User: The target is a rhodanese domain-containing protein from Flavobacteriaceae.

Target sequence: MKPIYLGVFLVLLMSCSTFYQDHVTLLEAPEFQKQISESDALQLIDVRTLKEFKEGAITGAVNMNLNDDDFQKQLATLDKEKPVYVYCRTGIRSKDATIIMAENGFEEIYELSGGYRSYKKD

Starting minibinder: EEEEEEEEEEEELDIILIIVRIIVEIIVIILKLLGFSPETIRKIGFKVLMYLRKKFIKIYRKLKNQ

Structure prediction before any mutation:
């Protein structure tokens, strides 16, 4: 009985985060790289700190630190009708960024799985 | 030294974001069990996420600067 309740609770927790998935596609590094290289009007957003961005970033990225107070205001400079590609260091910050982007009217959001760390390996 | 301290703060901020996300997911599960519509759940979940994220980061930065 008790192991069943724990298993049900864990399954419910694992099924969370579904309320924003319709607009977000999680891409592995090779596909992420392919898509950004093929984009004519690339919107590639690095949500890491300025320090991290200066130490190394994906070519063509624009830095918009997720933890800055004006992050949502900075999104207004982007075209919400075009794809946006977002990454952070490991995927933790970019997950929150995708939620904020979806709520702000972006309909096509691509997230880099494993962040810059996974991209840099390739 | 300053670079190492900033990296540790970024990692601690990441942990805070994970904690906030877990709290929101628990609230979303409770709202689902109470029978709220998906649209209502989305709106409440986003409001809670934005409130808690800003609040926890602000508190963290105040404590770190003490």
């Amino acid at each position: 009985m008790k192991p069943i309740y724990l298993g049900v609770f864990l399954v419910l927790l694992m099924s969370c985060s579904t309320f924003y998935q319709d607009h977000v596609t999680l891409l592995e590094a090779p596909e992420f790289q392919k898509q950004i290289s093929e984009s004519d009007a690339l919107q590639l957003i690095d949500v890491r700190t300025l320090k991290e961005f200066k130490e190394g970033a994906i070519t063509g990225a624009v830095n918009m630190n997720l933890n800055d107070d004006d992050f949502q205001k900075q999104l207004a400079t982007l075209d919400k009708e075009k794809p946006v590609y977002v990454y952070c260091r490991t995927g933790i910050r970019s997950k929150d960024a995708t939620i904020i982007m979806a709520e702000n009217g972006f309909e096509e959001i691509y997230e880099l799985s494993g962040g810059y760390r996974s991209y840099k390996k390739d | 030294e300053e670079e190492e301290e900033e990296e540790e703060e970024e990692e601690e901020l990441d942990i805070i974001l994970i904690i906030v996300r877990i709290i929101v997911e628990i609230i979303v599960i409770i709202l689902k069990l109470l029978g709220f519509s998906p649209e209502t759940i989305r709106k409440i979940g986003f409001k809670v996420l934005m409130y808690l994220r800003k609040k926890f980061i602000k508190i963290y930065r105040k404590l770190k600067n003490q």

Model: All structures and binding outcomes here are predictions from modeled complexes, not measurements.

User: The first variant has I26M, F46Y and R53M. Binder Ile26 has no steady contact, Phe46 lies against target Ile99, Ile100 and Glu103, and Arg53 hydrogen-bonds to the target's Leu66 backbone. Is binding predicted to strengthen or weaken?

Model: It is predicted to weaken. Tyr46 hydrogen-bonds to target Gln72 and Asn104 but leaves Ile99, Met53 loses the backbone bond, and Met26 only grazes the target. The losses may outweigh the new bonds.

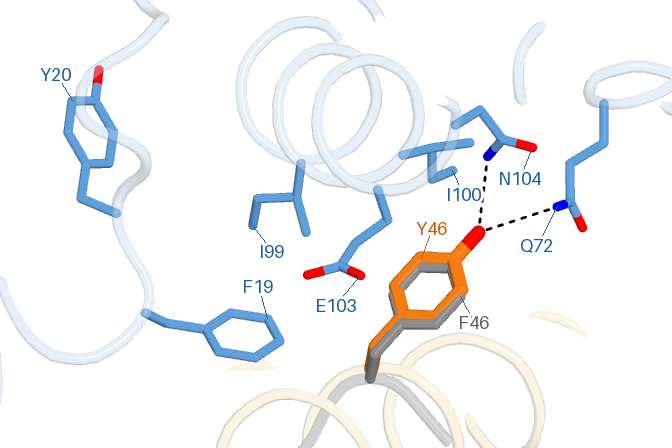
F46Y near target Ile99, Ile100 and Glu103, with the old side chain gray, the new one orange and target residues blue. Throughout, dashed lines are the polar contacts of just the one model drawn; only those that persist from model to model count as bonds in the text.

User: In which direction do E6D, E7L and E10K push binding? In the binder's first helix, Glu6 touches target Lys51, Glu7 pairs with target Arg89, and Glu10 contacts target Thr49 and Glu52.

Model: Sharply downward in the prediction, with no reliable placement. Leucine cannot form a salt bridge, and Lys10 might be repelled by the target's arginines.

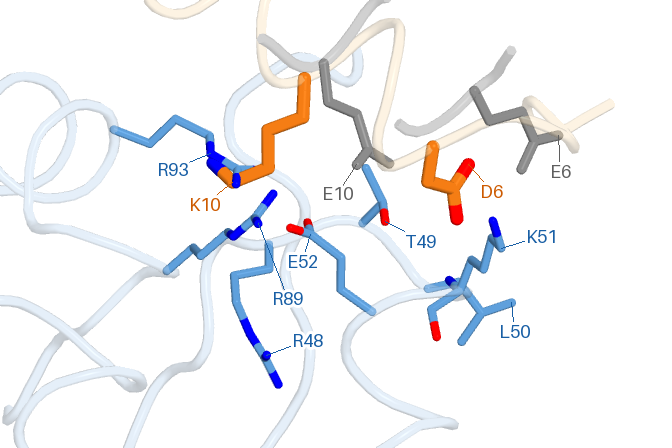
E10K and E6D laid onto the earlier pose, near target Lys51, Glu52 and Arg89.

User: Is the variant with E7N, R21P and L49P worse than the incumbent? Glu7 pairs with target Arg89, Arg21 engages target Ile92, Lys95 and Asp96, and Leu49 touches target Ile99.

Model: Yes, it is predicted to be far worse, and its pose is uncertain. Prolines probably disrupt both helices, and the residues behind two salt bridges are gone.

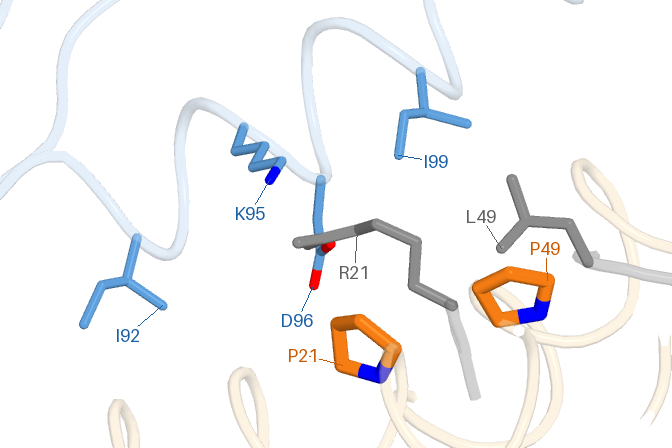
R21P and L49P near target Ile92, Asp96 and Ile99.

User: Report the expected outcome of I18E, R21F and G45A. Ile18 rests on target Ile92, Arg21 pairs with target Asp96, and Gly45 has no steady partner.

Model: Binding is likely impaired, with no dependable pose. Putting a charge beside hydrophobic Ile92 and removing the partner of Asp96 could both contribute.

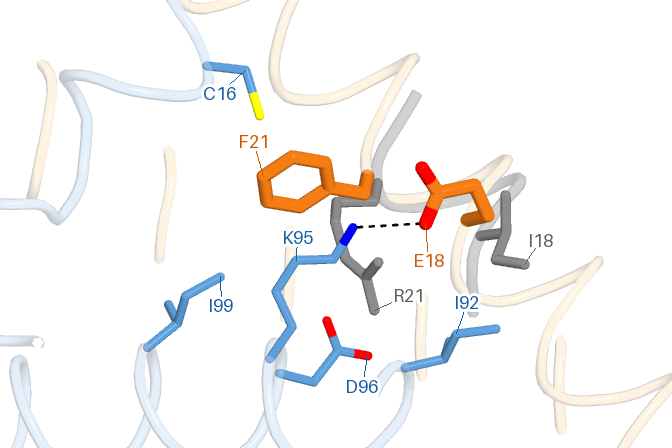
R21F and I18E near target Ile92, Lys95 and Asp96.

User: Should L13Q, V24P and G45N strengthen or weaken binding? Leu13 brushes target Asn67, Val24 touches target Phe19, and Gly45 has no steady contact.

Model: They are predicted to weaken it. The placement is too uncertain to read contacts, though a mid-helix proline is a plausible cause.

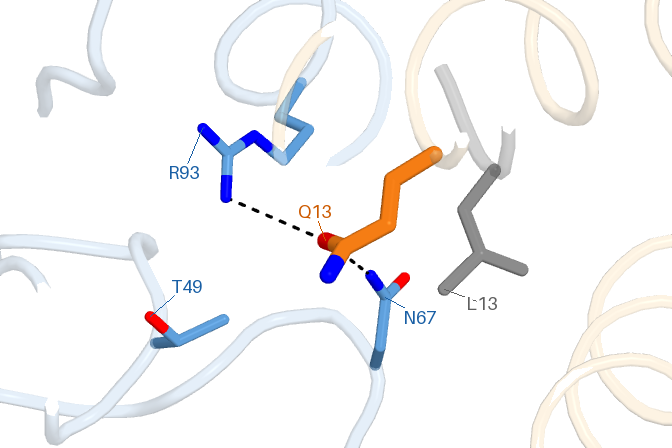
L13Q near target Thr49, Asn67 and Arg93.

User: Which way does K58R move binding? Lys58, in the second helix, has no steady target contact.

Model: Predicted binding stays about level. Arg58 forms a salt bridge with target Asp69, but a hydrogen bond elsewhere is lost. The replacement is not kept.

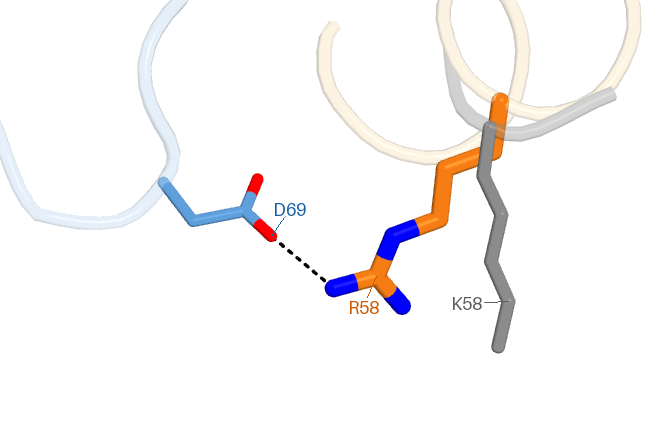
K58R beside target Asp69.

User: Is the variant with E10S, L17S and V48A worse? Glu10 hydrogen-bonds to target Thr49 and sits near Glu52, Leu17 lies against target Arg93, and Val48 has no steady contact.

Model: No, it is predicted to be far better and becomes the incumbent. Ser10 hydrogen-bonds to target Glu52 and Ser17 to target Asp96, while Ala48 makes no steady contact. Binder Leu13 now meets Arg93, and Asp14 bonds to target Thr90. Small hydroxyl side chains may suit this charged surface, with Ser10 relieving repulsion, but no replacement is isolated.

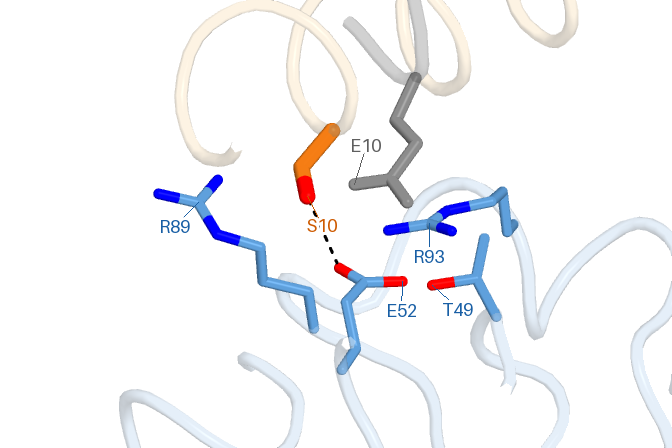
E10S near target Thr49, Glu52 and Arg89.

User: What is expected of E6V, G45A and L49M? Glu6 now sits near target Glu55, Gly45 grazes target Phe19, and Leu49 touches target Ile99.

Model: Binding is likely improved, and all three carry forward. Val6 nestles against target Lys51, Glu52 and Glu55, Ala45 meets Phe19, and Met49 spans target Asp96, Ile99 and Ile100. Less repulsion and fuller nonpolar contact probably help.

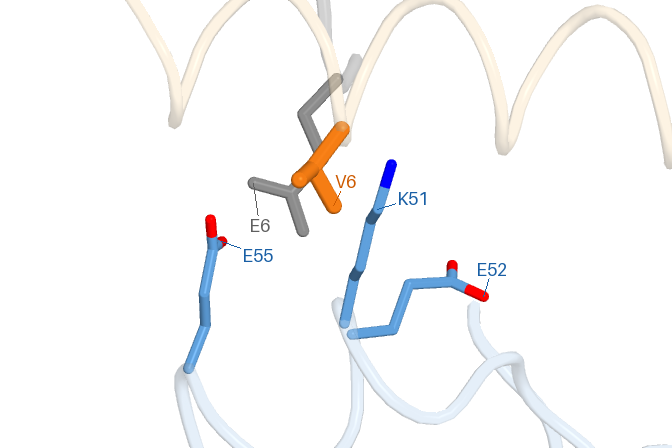
E6V near target Lys51, Glu52 and Glu55.

User: Do E2N, I15M and I57V strengthen or weaken binding? Glu2 skims target Glu55, Ile15 has no steady partner, and Ile57 touches target Asn67.

Model: Neither; predicted binding is about the same, so the incumbent stays. The new residues keep much the same contacts, suggesting tolerant positions.

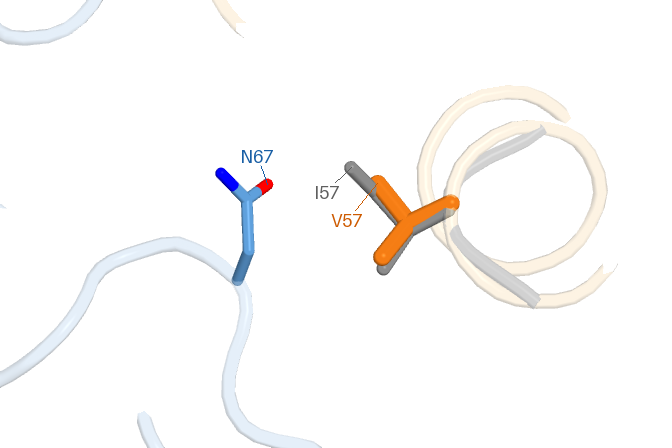
I57V beside target Asn67.

User: Where does K58R push binding on this incumbent? Lys58 still lacks a steady contact.

Model: Nowhere much, by prediction, and it is not adopted. Arg58 only brushes target Asp69, so this pairing seems to matter little.

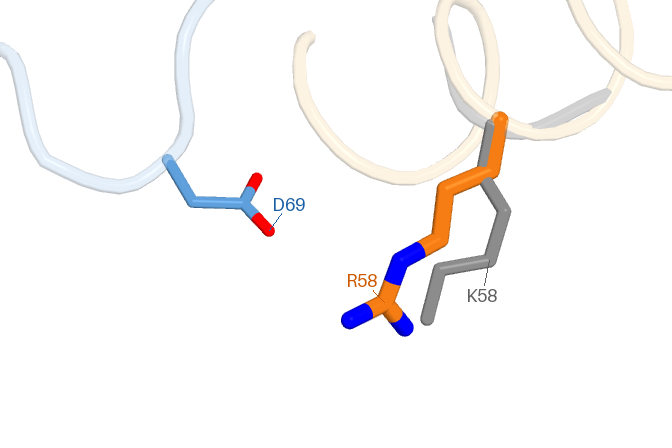
K58R near target Asp69.

User: Is the variant with E2G, R21H and R42E worse? Glu2 skims target Glu55. Arg21 bonds to the target's Ile92 backbone and Asp96, while Arg42 contacts target Phe19 and Tyr20 and pairs with Glu103.

Model: Yes, it is predicted to be worse. Gly2 still skims Glu55. His21 hydrogen-bonds to Asp96 but loses the salt bridge and backbone bond, and Glu42 puts a negative charge beside Glu103. Both arginines plausibly complement these target acids.

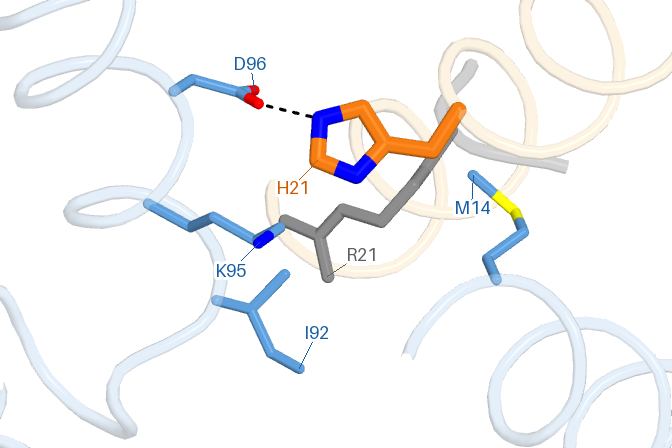
R21H near target Ile92, Lys95 and Asp96.

User: Report the expected outcome of V6E, K55L and I57V. Val6 touches target Lys51, Glu52 and Glu55, binder Lys55 has no steady contact, and Ile57 meets target Asn67.

Model: Binding is likely much impaired. Glu6 keeps those contacts but crowds both target glutamates with like charge. Val57 retains Asn67 and was tolerated earlier, and Leu55 has no steady contact. Repulsion is the likeliest cause, though K55L cannot be excluded.

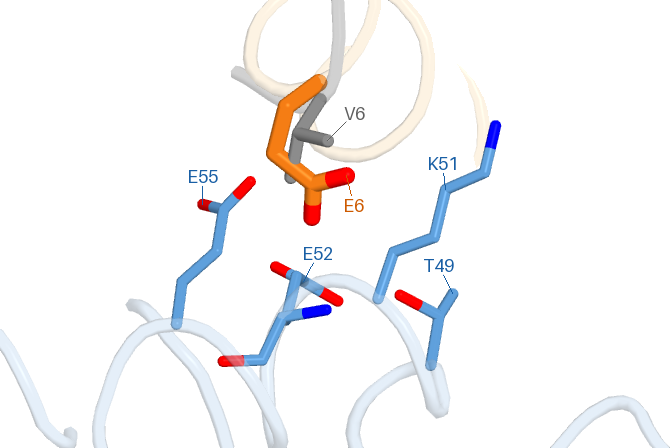
V6E near target Lys51, Glu52 and Glu55.

User: Is E1N predicted to strengthen or weaken binding? Glu1, at the binder's tip, has no steady target contact.

Model: It is predicted to strengthen binding, giving a new incumbent. Asn1 has no steady contact either. Binder Arg42 gains a contact with target Thr18, but that distant change does not clearly explain the result.

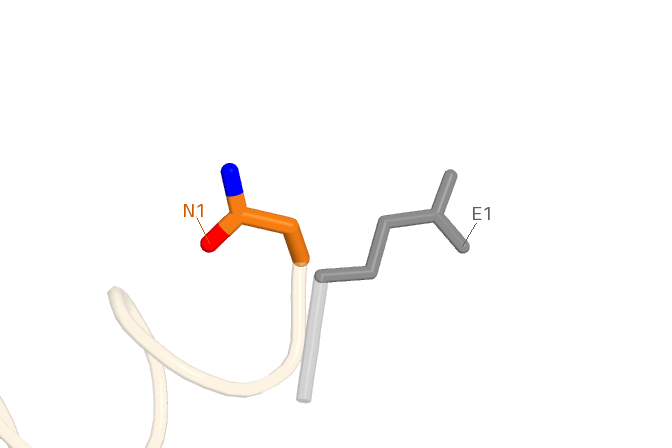
E1N, with no target residue close enough to draw.

User: In which direction does D14E push binding? Asp14 hydrogen-bonds to target Thr90, touches Ile92 and forms a salt bridge with Arg93.

Model: Predicted binding stays put, and Asp14 remains. Glu14 keeps Thr90 and Ile92 but pairs with target Arg89 instead of Arg93, apparently an even trade.

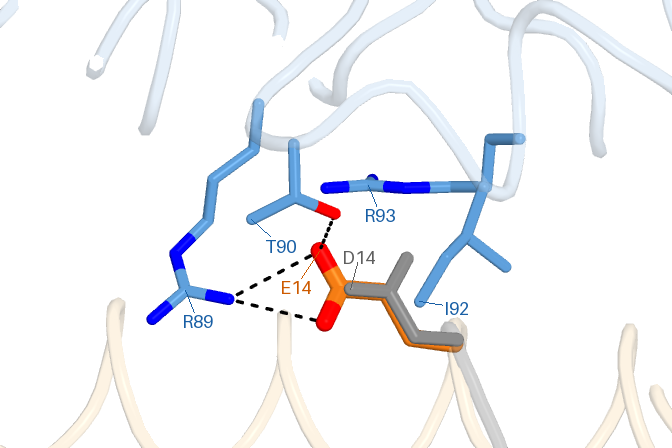
D14E among target Arg89, Thr90, Ile92 and Arg93.

User: Is the variant with S10N, E39K and F46V worse? Ser10 bonds to target Glu52, Glu39 has no steady partner, and Phe46 contacts target Phe19, Ile99, Ile100 and Glu103.

Model: Yes, far worse in the prediction. Asn10 keeps the hydrogen bond and Lys39 has no steady contact, but Val46 reaches only Glu103. Binder Arg53 also loses its backbone bond. Uncovering the hydrophobic patch is probably the main cost.

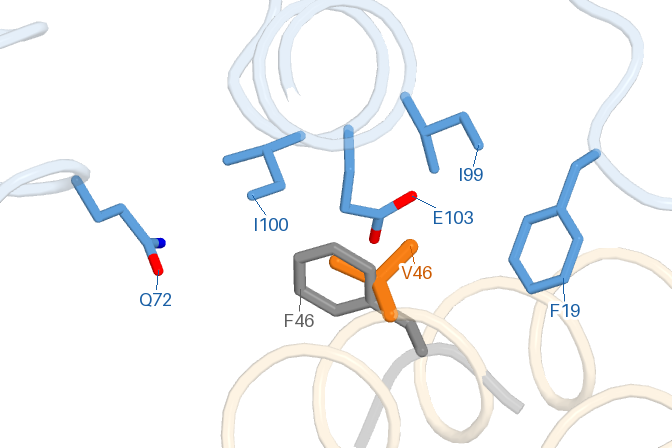
F46V near target Phe19, Ile99, Ile100 and Glu103.

User: What is expected of V6H, I22K and K55L? Val6 rests against target Lys51, Glu52 and Glu55, while binder Ile22 and Lys55 have no steady contacts.

Model: Binding is likely impaired. His6 keeps those neighbors and bonds to the Glu52 backbone, while Lys22 and Leu55 stay off the interface. Binder Phe46 loses target Phe19, but the contacts do not identify a cause.

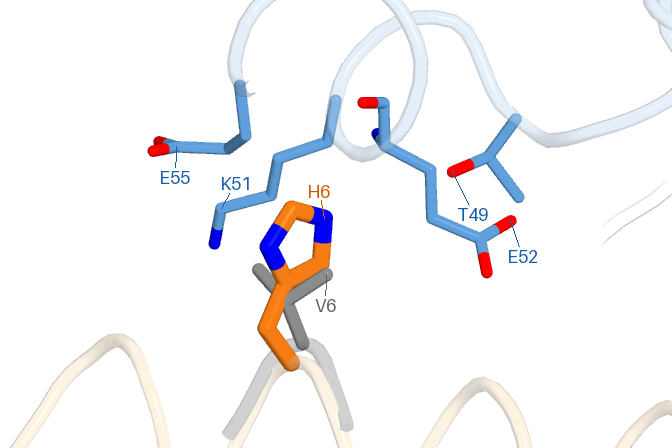
V6H near target Lys51, Glu52 and Glu55.

User: Which design is best overall, and what does this target want?

Model: The best carries E1N, E6V, E10S, L17S, G45A, V48A and L49M. It is predicted to bind far better than the start, with a confidently modeled interface.

Final sequence: NEEEEVEEESEELDIISIIVRIIVEIIVIILKLLGFSPETIRKIAFKAMMYLRKKFIKIYRKLKNQ

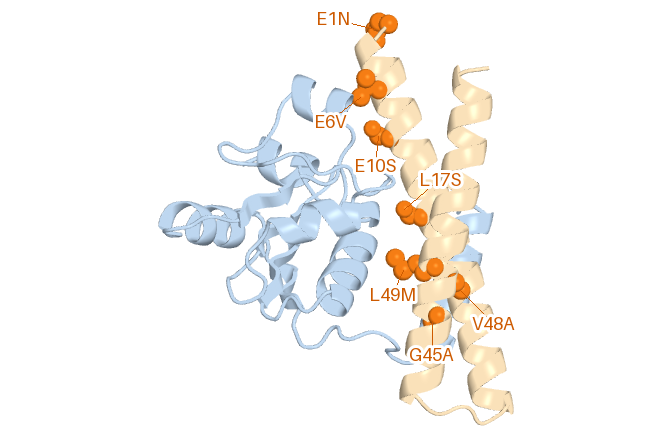
The final complex, with the target pale blue, the binder pale orange and changed side chains as orange spheres.

Most replacements come in groups, so individual preferences are inferences. Along the binder's first helix, the predictions favor nonpolar Val6 beside target Glu52 and Glu55, and small hydrogen-bonding serines at 10 and 17 facing target Glu52 and Asp96. They favor acids at 7 and 14 for target Arg89 and Arg93, hydrophobic Ile18 against target Ile92, and Arg21 for Asp96.

Along the second helix, they favor Ala45, Phe46, Met49 and Met50 over the patch formed by target Phe19, Ile99 and Ile100. Arg42 pairs with target Glu103, Arg53 bonds to the target's Leu66 backbone, and Arg61 pairs with target Asp68.

The predictions argue against acids at binder positions 6 and 42, prolines within the helices, replacing Arg21, and shrinking Phe46.